The target was a lysozyme inhibitor LprI-like N-terminal domain-containing protein from Chromobacteriaceae. Its binding site was a largely helical surface rich in arginine, a residue that offers both a positive charge and a long side chain to pack against.

Target sequence: MRLTPLLLGVLLASPAWSGALDDCEQSKADSPAVAACLQQRHGETSRRLAAQEDKALDAMRKLDAATDGRFHAARELRRARQSYRDYRRQHCDWVEASYASGNGAARARLACEIDLDTQRLADLARHS

Starting sequence of the 64-residue minibinder: MRSEFVDDVDFEKMTLDEIEDYLDKKEYFWDYAGEGEDPDDYPYIYIYKYNGNKKELVGIVYLK

The two are predicted to dock like this:
């Protein structure tokens, strides 16, 4: 009796990109260097996201002007951004808590925020 | 006309877009409240800010 070889398809949805924590840990020798790496990337990502959010909002205001405000695109974008900030805070609160009192909790939180902001940055860029 | 808010700002002189822009830039959270199928018909905005891990009501704007 032959079992069909089930190639459990390797999920090519394994990380499409390394998370910020993995990236900083692979490139740095100790915990202070990892923390500095994460802090630098957090600042860079925050600045890029803020710029893209401003650009997207300006585009939505122009769309509303062209459509006599019928679709409320700028309002919907601000509401989505508000929901994102709330989700990000609560999700990364959970990630931080999952480390309990470990020294890695603060680094895990920074990485969580970087990773979520990176995904939102890509999403906003696709719709610009 | 009426608002109860922690910041010193006069929402009566602002459009909804300006109100939302102000709240967003100051990193508040807000919800429209009341009855209506159209967001433009809601009579209130509730304004929140986190205190620790809890979102606390810090203001109300009366739109009608």
């Amino acid at each position: 009796m032959r079992l069909t070889p089930l190639l459990l398809g390797v999920l090519l949805a394994s990380p499409a990109w390394s998370g910020a924590l993995d990236d900083c840990e692979q490139s740095k020798a100790d915990s202070p260097a990892v923390a500095a790496c994460l802090q630098q990337r957090h600042g860079e990502t925050s600045r890029r996201l803020a710029a893209q959010e401003d650009k997207a909002l300006d585009a939505m205001r122009k769309l509303d002007a062209a459509t006599d405000g019928r679709f409320h695109a700028a309002r919907e974008l601000r509401r989505a951004r508000q929901s994102y900030r709330d989700y990000r805070r609560q999700h990364c609160d959970w990630v931080e808590a999952s480390y309990a009192s470990g020294n890695g909790a603060a680094r895990a939180r920074l990485a969580c925020e970087i990773d979520l902001d990176t995904q939102r940055l890509a999403d906003l860029a696709r719709h610009s | 006309m009426r608002s109860e808010f922690v910041d010193d700002v006069d929402f009566e002189k602002m459009t909804l877009d300006e109100i939302e822009d102000y709240l967003d830039k100051k990193e508040y959270f807000w919800d429209y409240a009341g009855e209506g199928e159209d967001p433009d018909d809601y009579p209130y905005i509730y304004i929140y800010k986190y205190n620790g891990n809890k979102k606390e009501l810090v203001g109300i704007v009366y739109l009608k």

All structures and binding outcomes described here were computed, and none was measured.

In the starting model, binder helix 1 formed salt bridges from D17 to target R61 and R78, E20 to target R78, D21 to target R61, and D24 to target R81. On strand 2, F29 lay against target Q82, R85 and D86, W30 against target R78 and Q82, and Y32 against target R79. Binder D40 paired with target R75, Y50 hydrogen-bonded to target D86 and Q90, and K55 paired with target D86. Each step edited the parent sequence, meaning the best binder so far, and was compared with it.

## Step 1: M14W and D24E

M14W with D24E was expected to leave binding about as it was, and neither edit was kept. Loop position 14 had no stable target contact with either side chain. In helix 1, the longer E24 preserved the charge and the salt bridge to target R81, while its packing shifted from R81 to R78. Contacts gained elsewhere, including a salt bridge from binder D31 to target R79, brought no clear benefit.

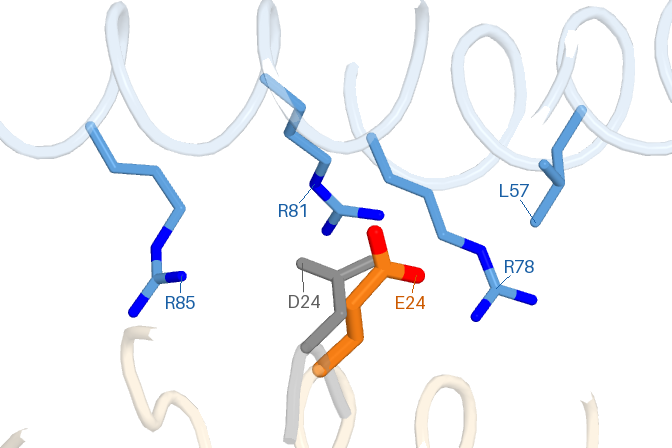
D24E near target R78 and R81, with the old side chain gray, the new one orange and target residues blue. The close-ups each come from a single predicted structure, whose polar contacts are dashed; the discussion ignores those that don't recur across predictions.

## Step 2: D24F and F29Y

The predicted effect of D24F and F29Y was a reduction in binding. The variant could not be placed reliably on the target. D24F removed the charge that paired with target R81, and F29Y added a hydroxyl to a ring lying against target Q82, R85 and D86. Either could have been responsible.

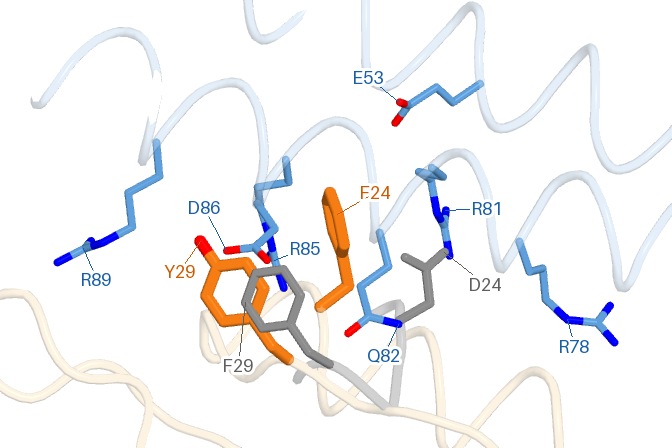
D24F and F29Y with target R81, Q82, R85 and D86.

## Step 3: P39T and K55D

The P39T, K55D variant was classed by prediction as affinity-reducing, and its binding position was uncertain. Loop residue P39 had only grazed target R75 and R79, although proline may have stiffened the loop. K55D, on strand 4, replaced the partner of target D86 with a like charge, plausibly causing repulsion.

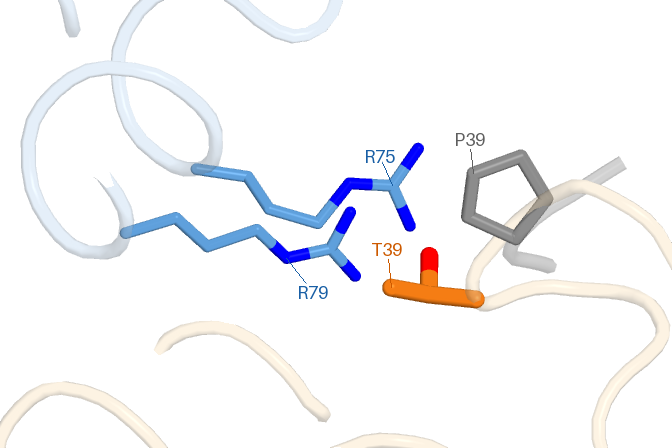
P39T near target R75 and R79, with the variant overlaid on the parent's pose.

## Step 4: D17Q and D24S

Following D17Q and D24S, the complex was predicted to be far less stable, with no dependable arrangement. Both edits neutralized helix 1 acids, which had paired with target R61, R78 and R81. Uncharged polar groups were apparently a poor substitute in at least one position.

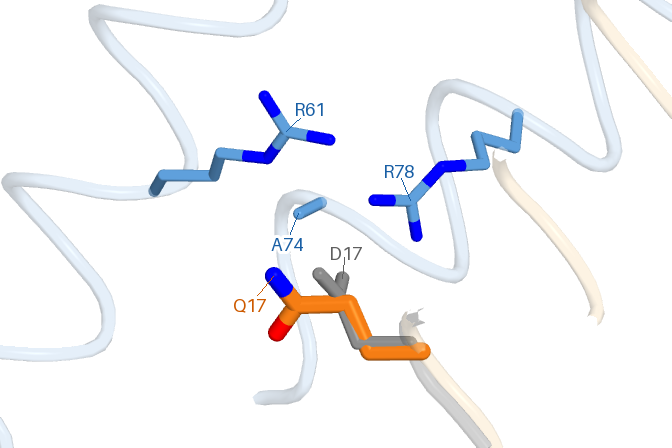
D17Q near target R61 and R78, with the variant overlaid on the parent's pose.

## Step 5: F29Y and K55N

Once F29Y and K55N were made, the binder was expected to grip the target more loosely than the parent sequence. Its new contacts could not be assigned. Asparagine lacked the charge to pair with target D86, and the tyrosine hydroxyl may have disturbed packing beside that same residue.

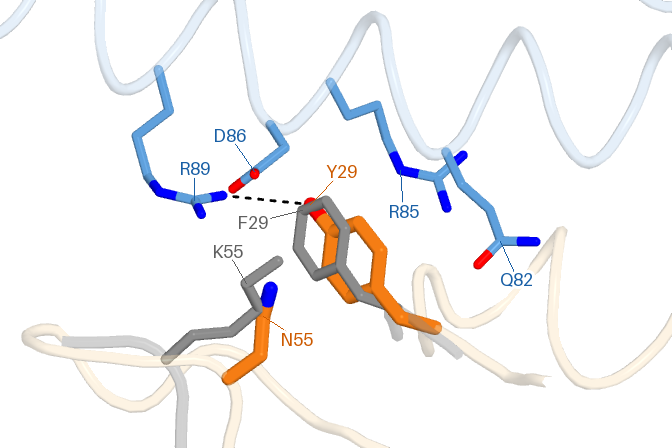
F29Y and K55N with target Q82, R85, D86 and R89.

## Step 6: E20K and P39D

The predicted affinity with E20K and P39D trailed far behind that of the parent sequence, and no trustworthy complex emerged. E20 had both packed and paired with target R78, so lysine probably introduced repulsion there. Any cost of replacing the loop proline could not be separated.

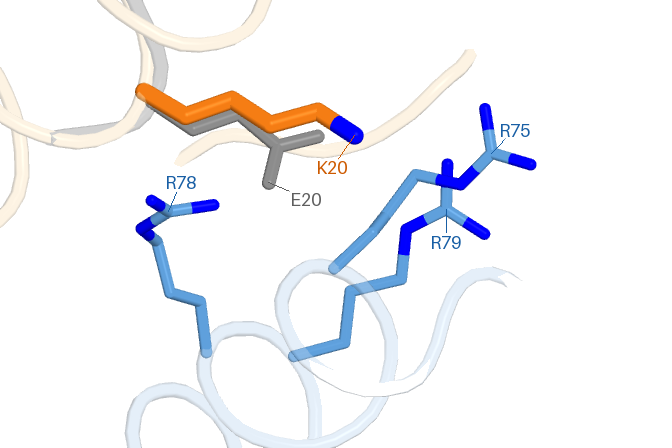
E20K near target R75, R78 and R79, with the variant overlaid on the parent's pose.

## Step 7: Y28A and K55F

Y28A with K55F was expected to weaken binding, and the interface was left unresolved. Loop residue Y28 had made a backbone hydrogen bond to target R85, which alanine could in principle retain, though the ring may have supported the loop. K55F removed the charge facing target D86.

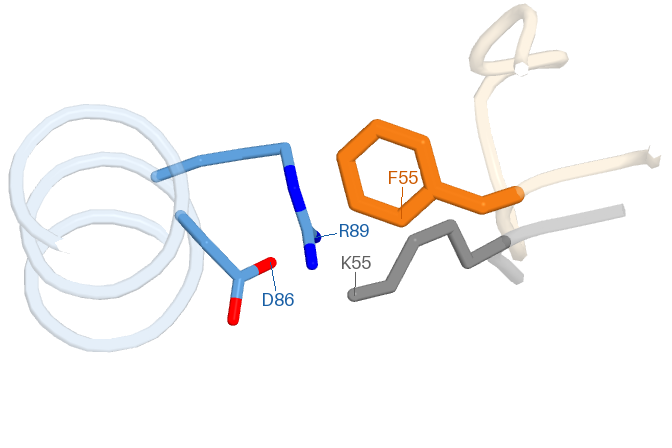
K55F beside target D86 and R89.

## Step 8: W30Y and Y48L

The predicted effect of W30Y and Y48L was an improvement in binding, and both entered the parent sequence. The smaller Y30 kept the packing and backbone hydrogen bond with target Q82 but no longer lay against target R78. That arginine gained salt bridges to binder D21 and D24, perhaps because removing the indole freed it, and binder Y32 gained packing on target R75. Position 48, on strand 3, had no stable target contact before or after, but an indirect contribution remained possible.

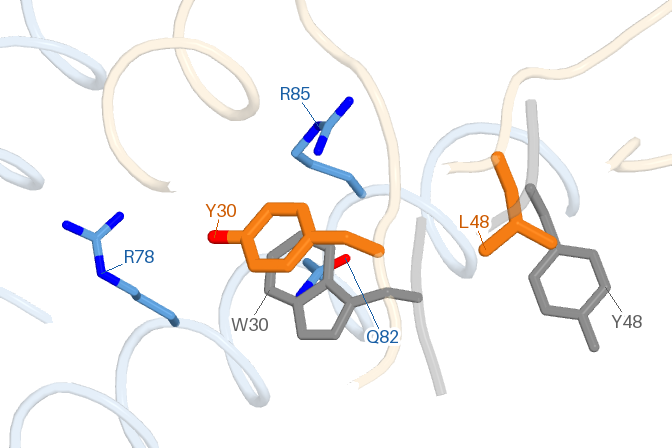
W30Y and Y48L with target R78, Q82 and R85.

## Step 9: D24E and Y32W

The D24E, Y32W variant was predicted to be roughly affinity-neutral and was not kept. E24 retained the salt bridges to target R78 and R81. The bulkier W32 lost the tyrosine's packing on target R75 and R79, and binder D40 lost some contact with target H72 and R75. The contacts did not explain why these losses were tolerated.

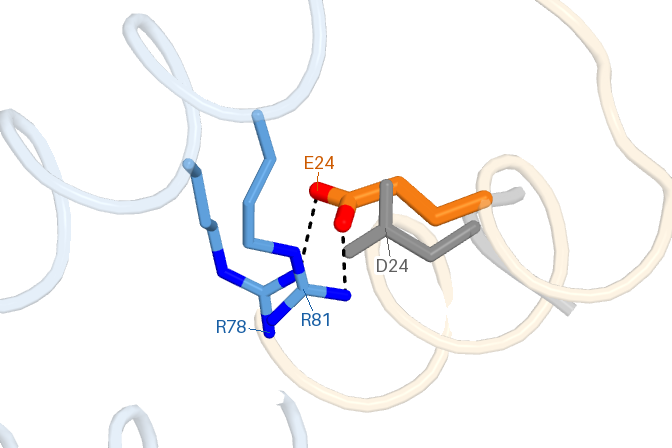
D24E beside target R78 and R81.

## Step 10: D21E and F29Y

Following D21E and F29Y, the modelled complex was far less stable and had no well-defined geometry. D21E preserved the charge that paired with target R61 and R78, but may have carried it out of position. F29Y again added a polar group to a packed ring, and again was not tested alone.

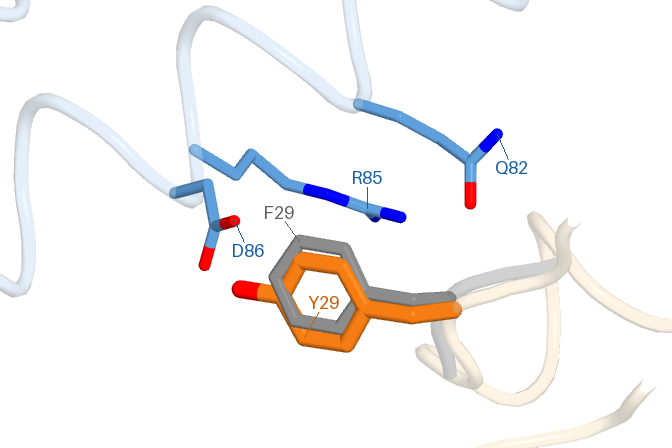
F29Y beside target Q82, R85 and D86.

## Step 11: D21E and F29L

With D21E and F29L, the binder was expected to hold the target far more loosely, and could not be positioned reliably. Leucine remained hydrophobic but lacked the flat ring that had lain against target Q82, R85 and D86. Because step 10 also included D21E, the longer acid was an equally plausible cause.

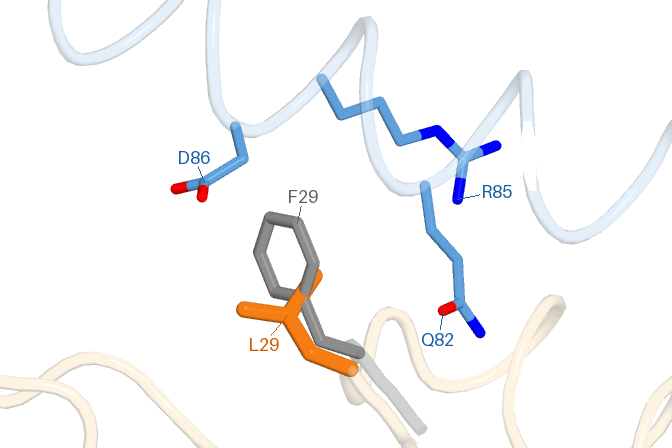
F29L beside target Q82, R85 and D86.

## Step 12: D17R and Y30N

The computed affinity with D17R and Y30N fell far below that of the parent sequence, and the new contacts were indeterminate. D17R put a positive charge where an acid had paired with target R61, probably creating repulsion. Y30N removed the ring resting on target Q82.

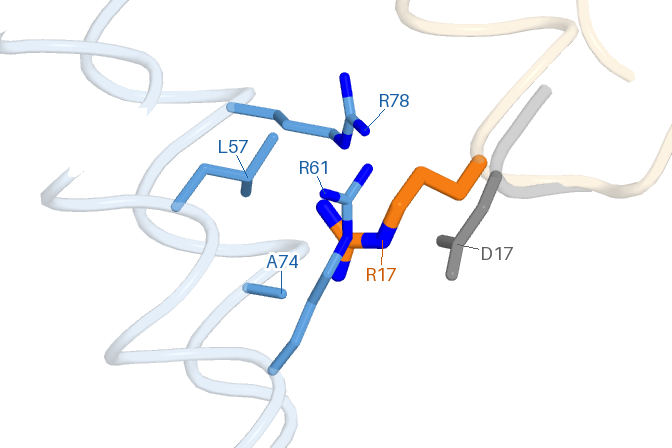
D17R near target R61 and R78, with the variant overlaid on the parent's pose.

## Step 13: Y30N and D40Y

Y30N with D40Y was expected to weaken binding. N30 kept the backbone hydrogen bond to target Q82 but exchanged packing for further hydrogen bonding. In the loop, Y40 still lay against target H72, but lost the aspartate's hydrogen bonds to target H72 and R75 and its salt bridge to R75. Lost packing and lost charge may both have mattered.

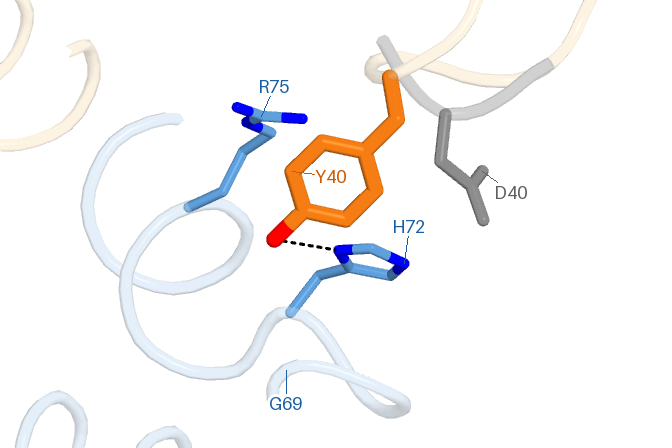
D40Y near target H72 and R75.

## Step 14: D21Q and Y32Q

The predicted effect of D21Q and Y32Q was reduced binding. Neither glutamine engaged the target consistently, so position 21 lost its salt bridges to target R61 and R78, and position 32 its packing on target R75 and R79. New contacts from binder Y30, D31 and P39 apparently did not compensate.

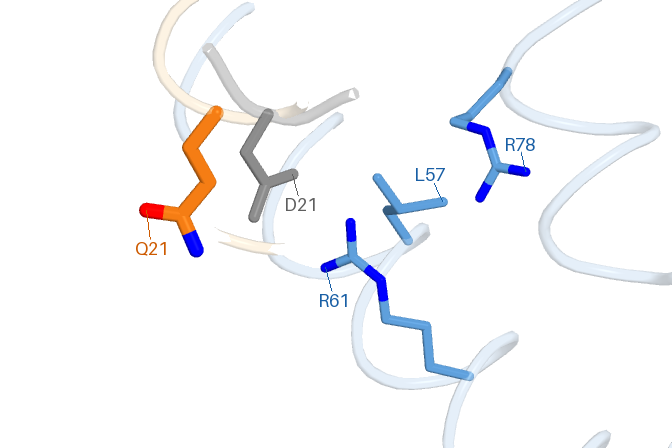
D21Q near target R61 and R78.

## Step 15: D24E and Y30S

The D24E, Y30S variant was predicted to be affinity-reducing. E24 maintained the salt bridges to target R78 and R81, whereas S30 hydrogen-bonded to target Q82 without packing against it. Binder E20 also lost its salt bridge to target R78. As with N30, the result suggested that a small polar side chain could not replace the ring.

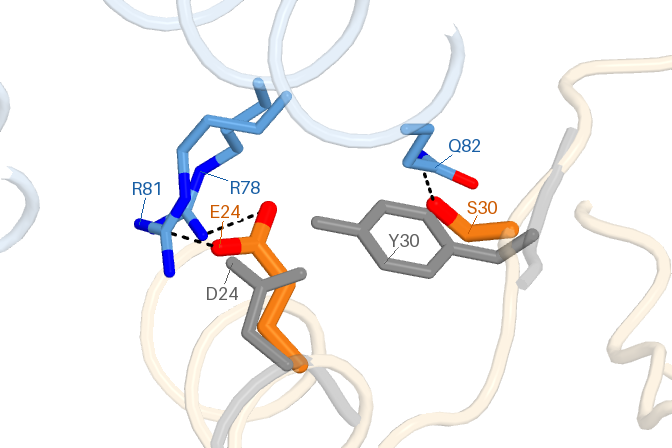
D24E and Y30S with target R78, R81 and Q82.

## Step 16: Y32F and K55E

Following Y32F and K55E, the complex was computed to be far less stable, with no credible binding position. Y32F kept the ring that had contacted target R75 and R79, removing only its hydroxyl. K55E reversed the charge facing target D86 and seemed the likelier cause, although it was not isolated.

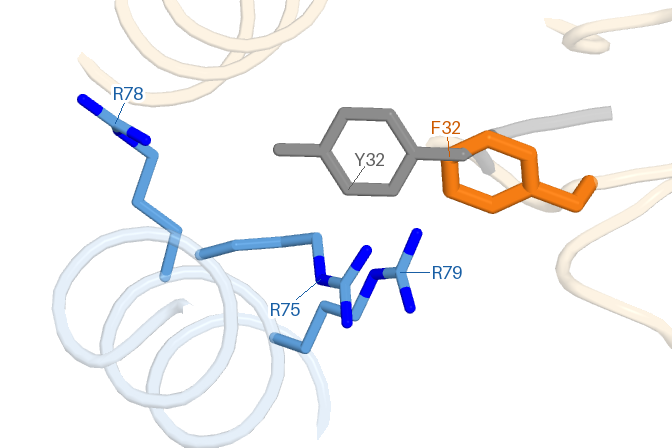
Y32F near target R75, R78 and R79.

## Step 17: D21Y and Y32Q

Once D21Y and Y32Q were made, the binder's predicted grip was looser. Y21 gave up the salt bridges to target R61 and R78 and only brushed target D54. Q32 scarcely reached target R79, consistent with an amide offering arginine less packing surface than a ring.

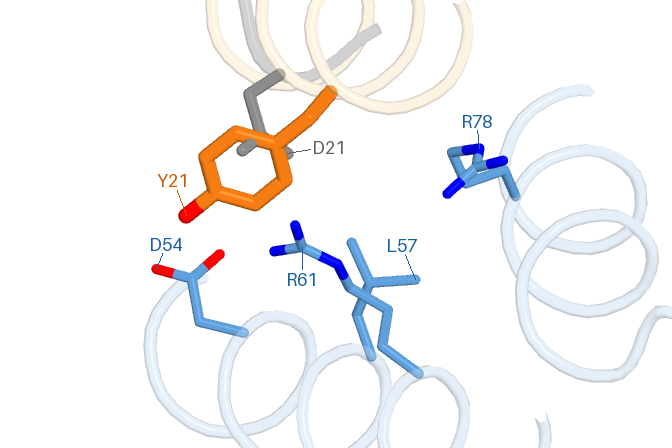
D21Y near target D54, R61 and R78.

## Step 18: D21N and D24F

The predicted affinity with D21N and D24F trailed that of the parent sequence. N21 hydrogen-bonded to target R81, while F24 lay against target R81 and R85 and made a backbone hydrogen bond to R85. These neutral contacts apparently could not replace the salt bridges to target R61, R78 and R81.

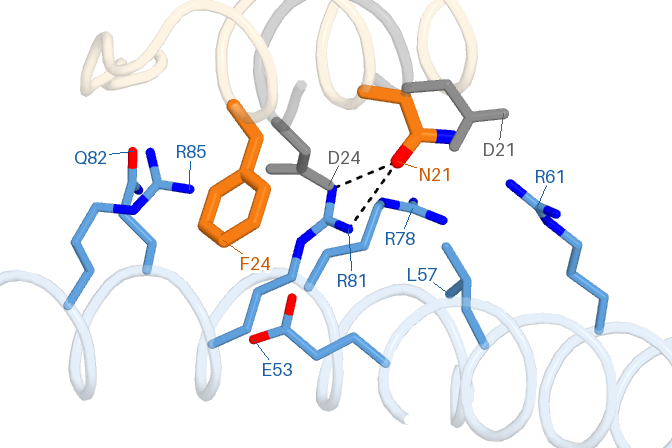
D21N and D24F with target R61, R78, R81 and R85.

## Step 19: E20L and D24E

E20L with D24E was expected to improve binding greatly, and both edits were kept. L20 lost the salt bridge to target R78 but still packed against it. E24 retained the salt bridges to target R78 and R81, and added a hydrogen bond to target Q82 and packing on target R85. Binder Y30 gained hydrogen bonds to target R78 and Q82, and binder Y42 to target R79, while losses included the pairing of binder D21 with target R61.

D24E had brought no predicted gain with other partners in steps 1, 9 and 15, so the benefit probably required L20, alone or in combination. Leucine may have eased the crowding of acids around target R78 while covering its aliphatic stem.

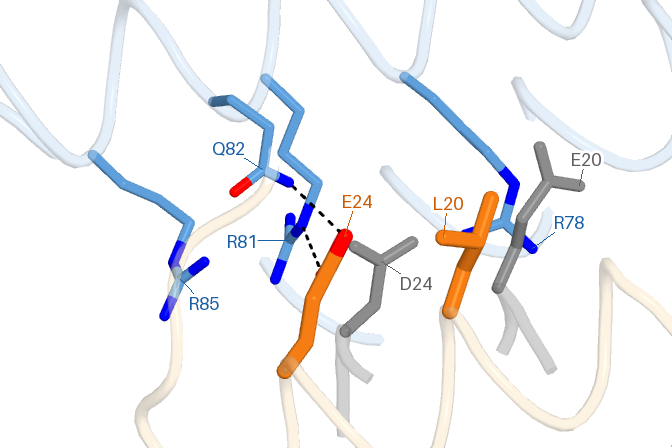
E20L and D24E with target R78, R81, Q82 and R85.

## Final design and target preferences

The best design came from step 19. It carried E20L, D24E, W30Y and Y48L, and was predicted to bind far better than the start, with a confidently modelled interface.

Final sequence: MRSEFVDDVDFEKMTLDEILDYLEKKEYFYDYAGEGEDPDDYPYIYILKYNGNKKELVGIVYLK

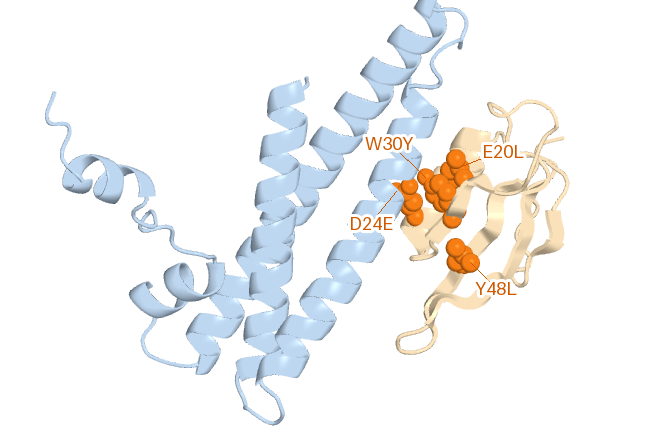
The final complex, with the target pale blue, the binder pale orange and side chains that differ from the start as orange spheres.

Because edits came in pairs, preferences at single positions remained inferences. The predictions favored acids at binder positions 17, 21 and 24, facing target R61, R78 and R81, with leucine at 20 and glutamate at 24 as the best combination. On strand 2 they favored aromatic rings: F29 against target R85 and D86, Y30 against target Q82, and Y32 against target R75 and R79, although tryptophan was tolerated at 32. They also favored D40 near target R75 and K55 opposite target D86. Binder Y42, G52 and Y50 contributed contacts but were never varied.

The predictions disfavored variants that reversed the charge at binder positions 17, 20 or 55, neutralized 17, 21, 24, 40 or 55, replaced F29, or put non-aromatic polar residues at 30 or 32. Overall, they favored a binder that met the target's arginines with acids at their charged tips and aromatic or aliphatic packing along their sides.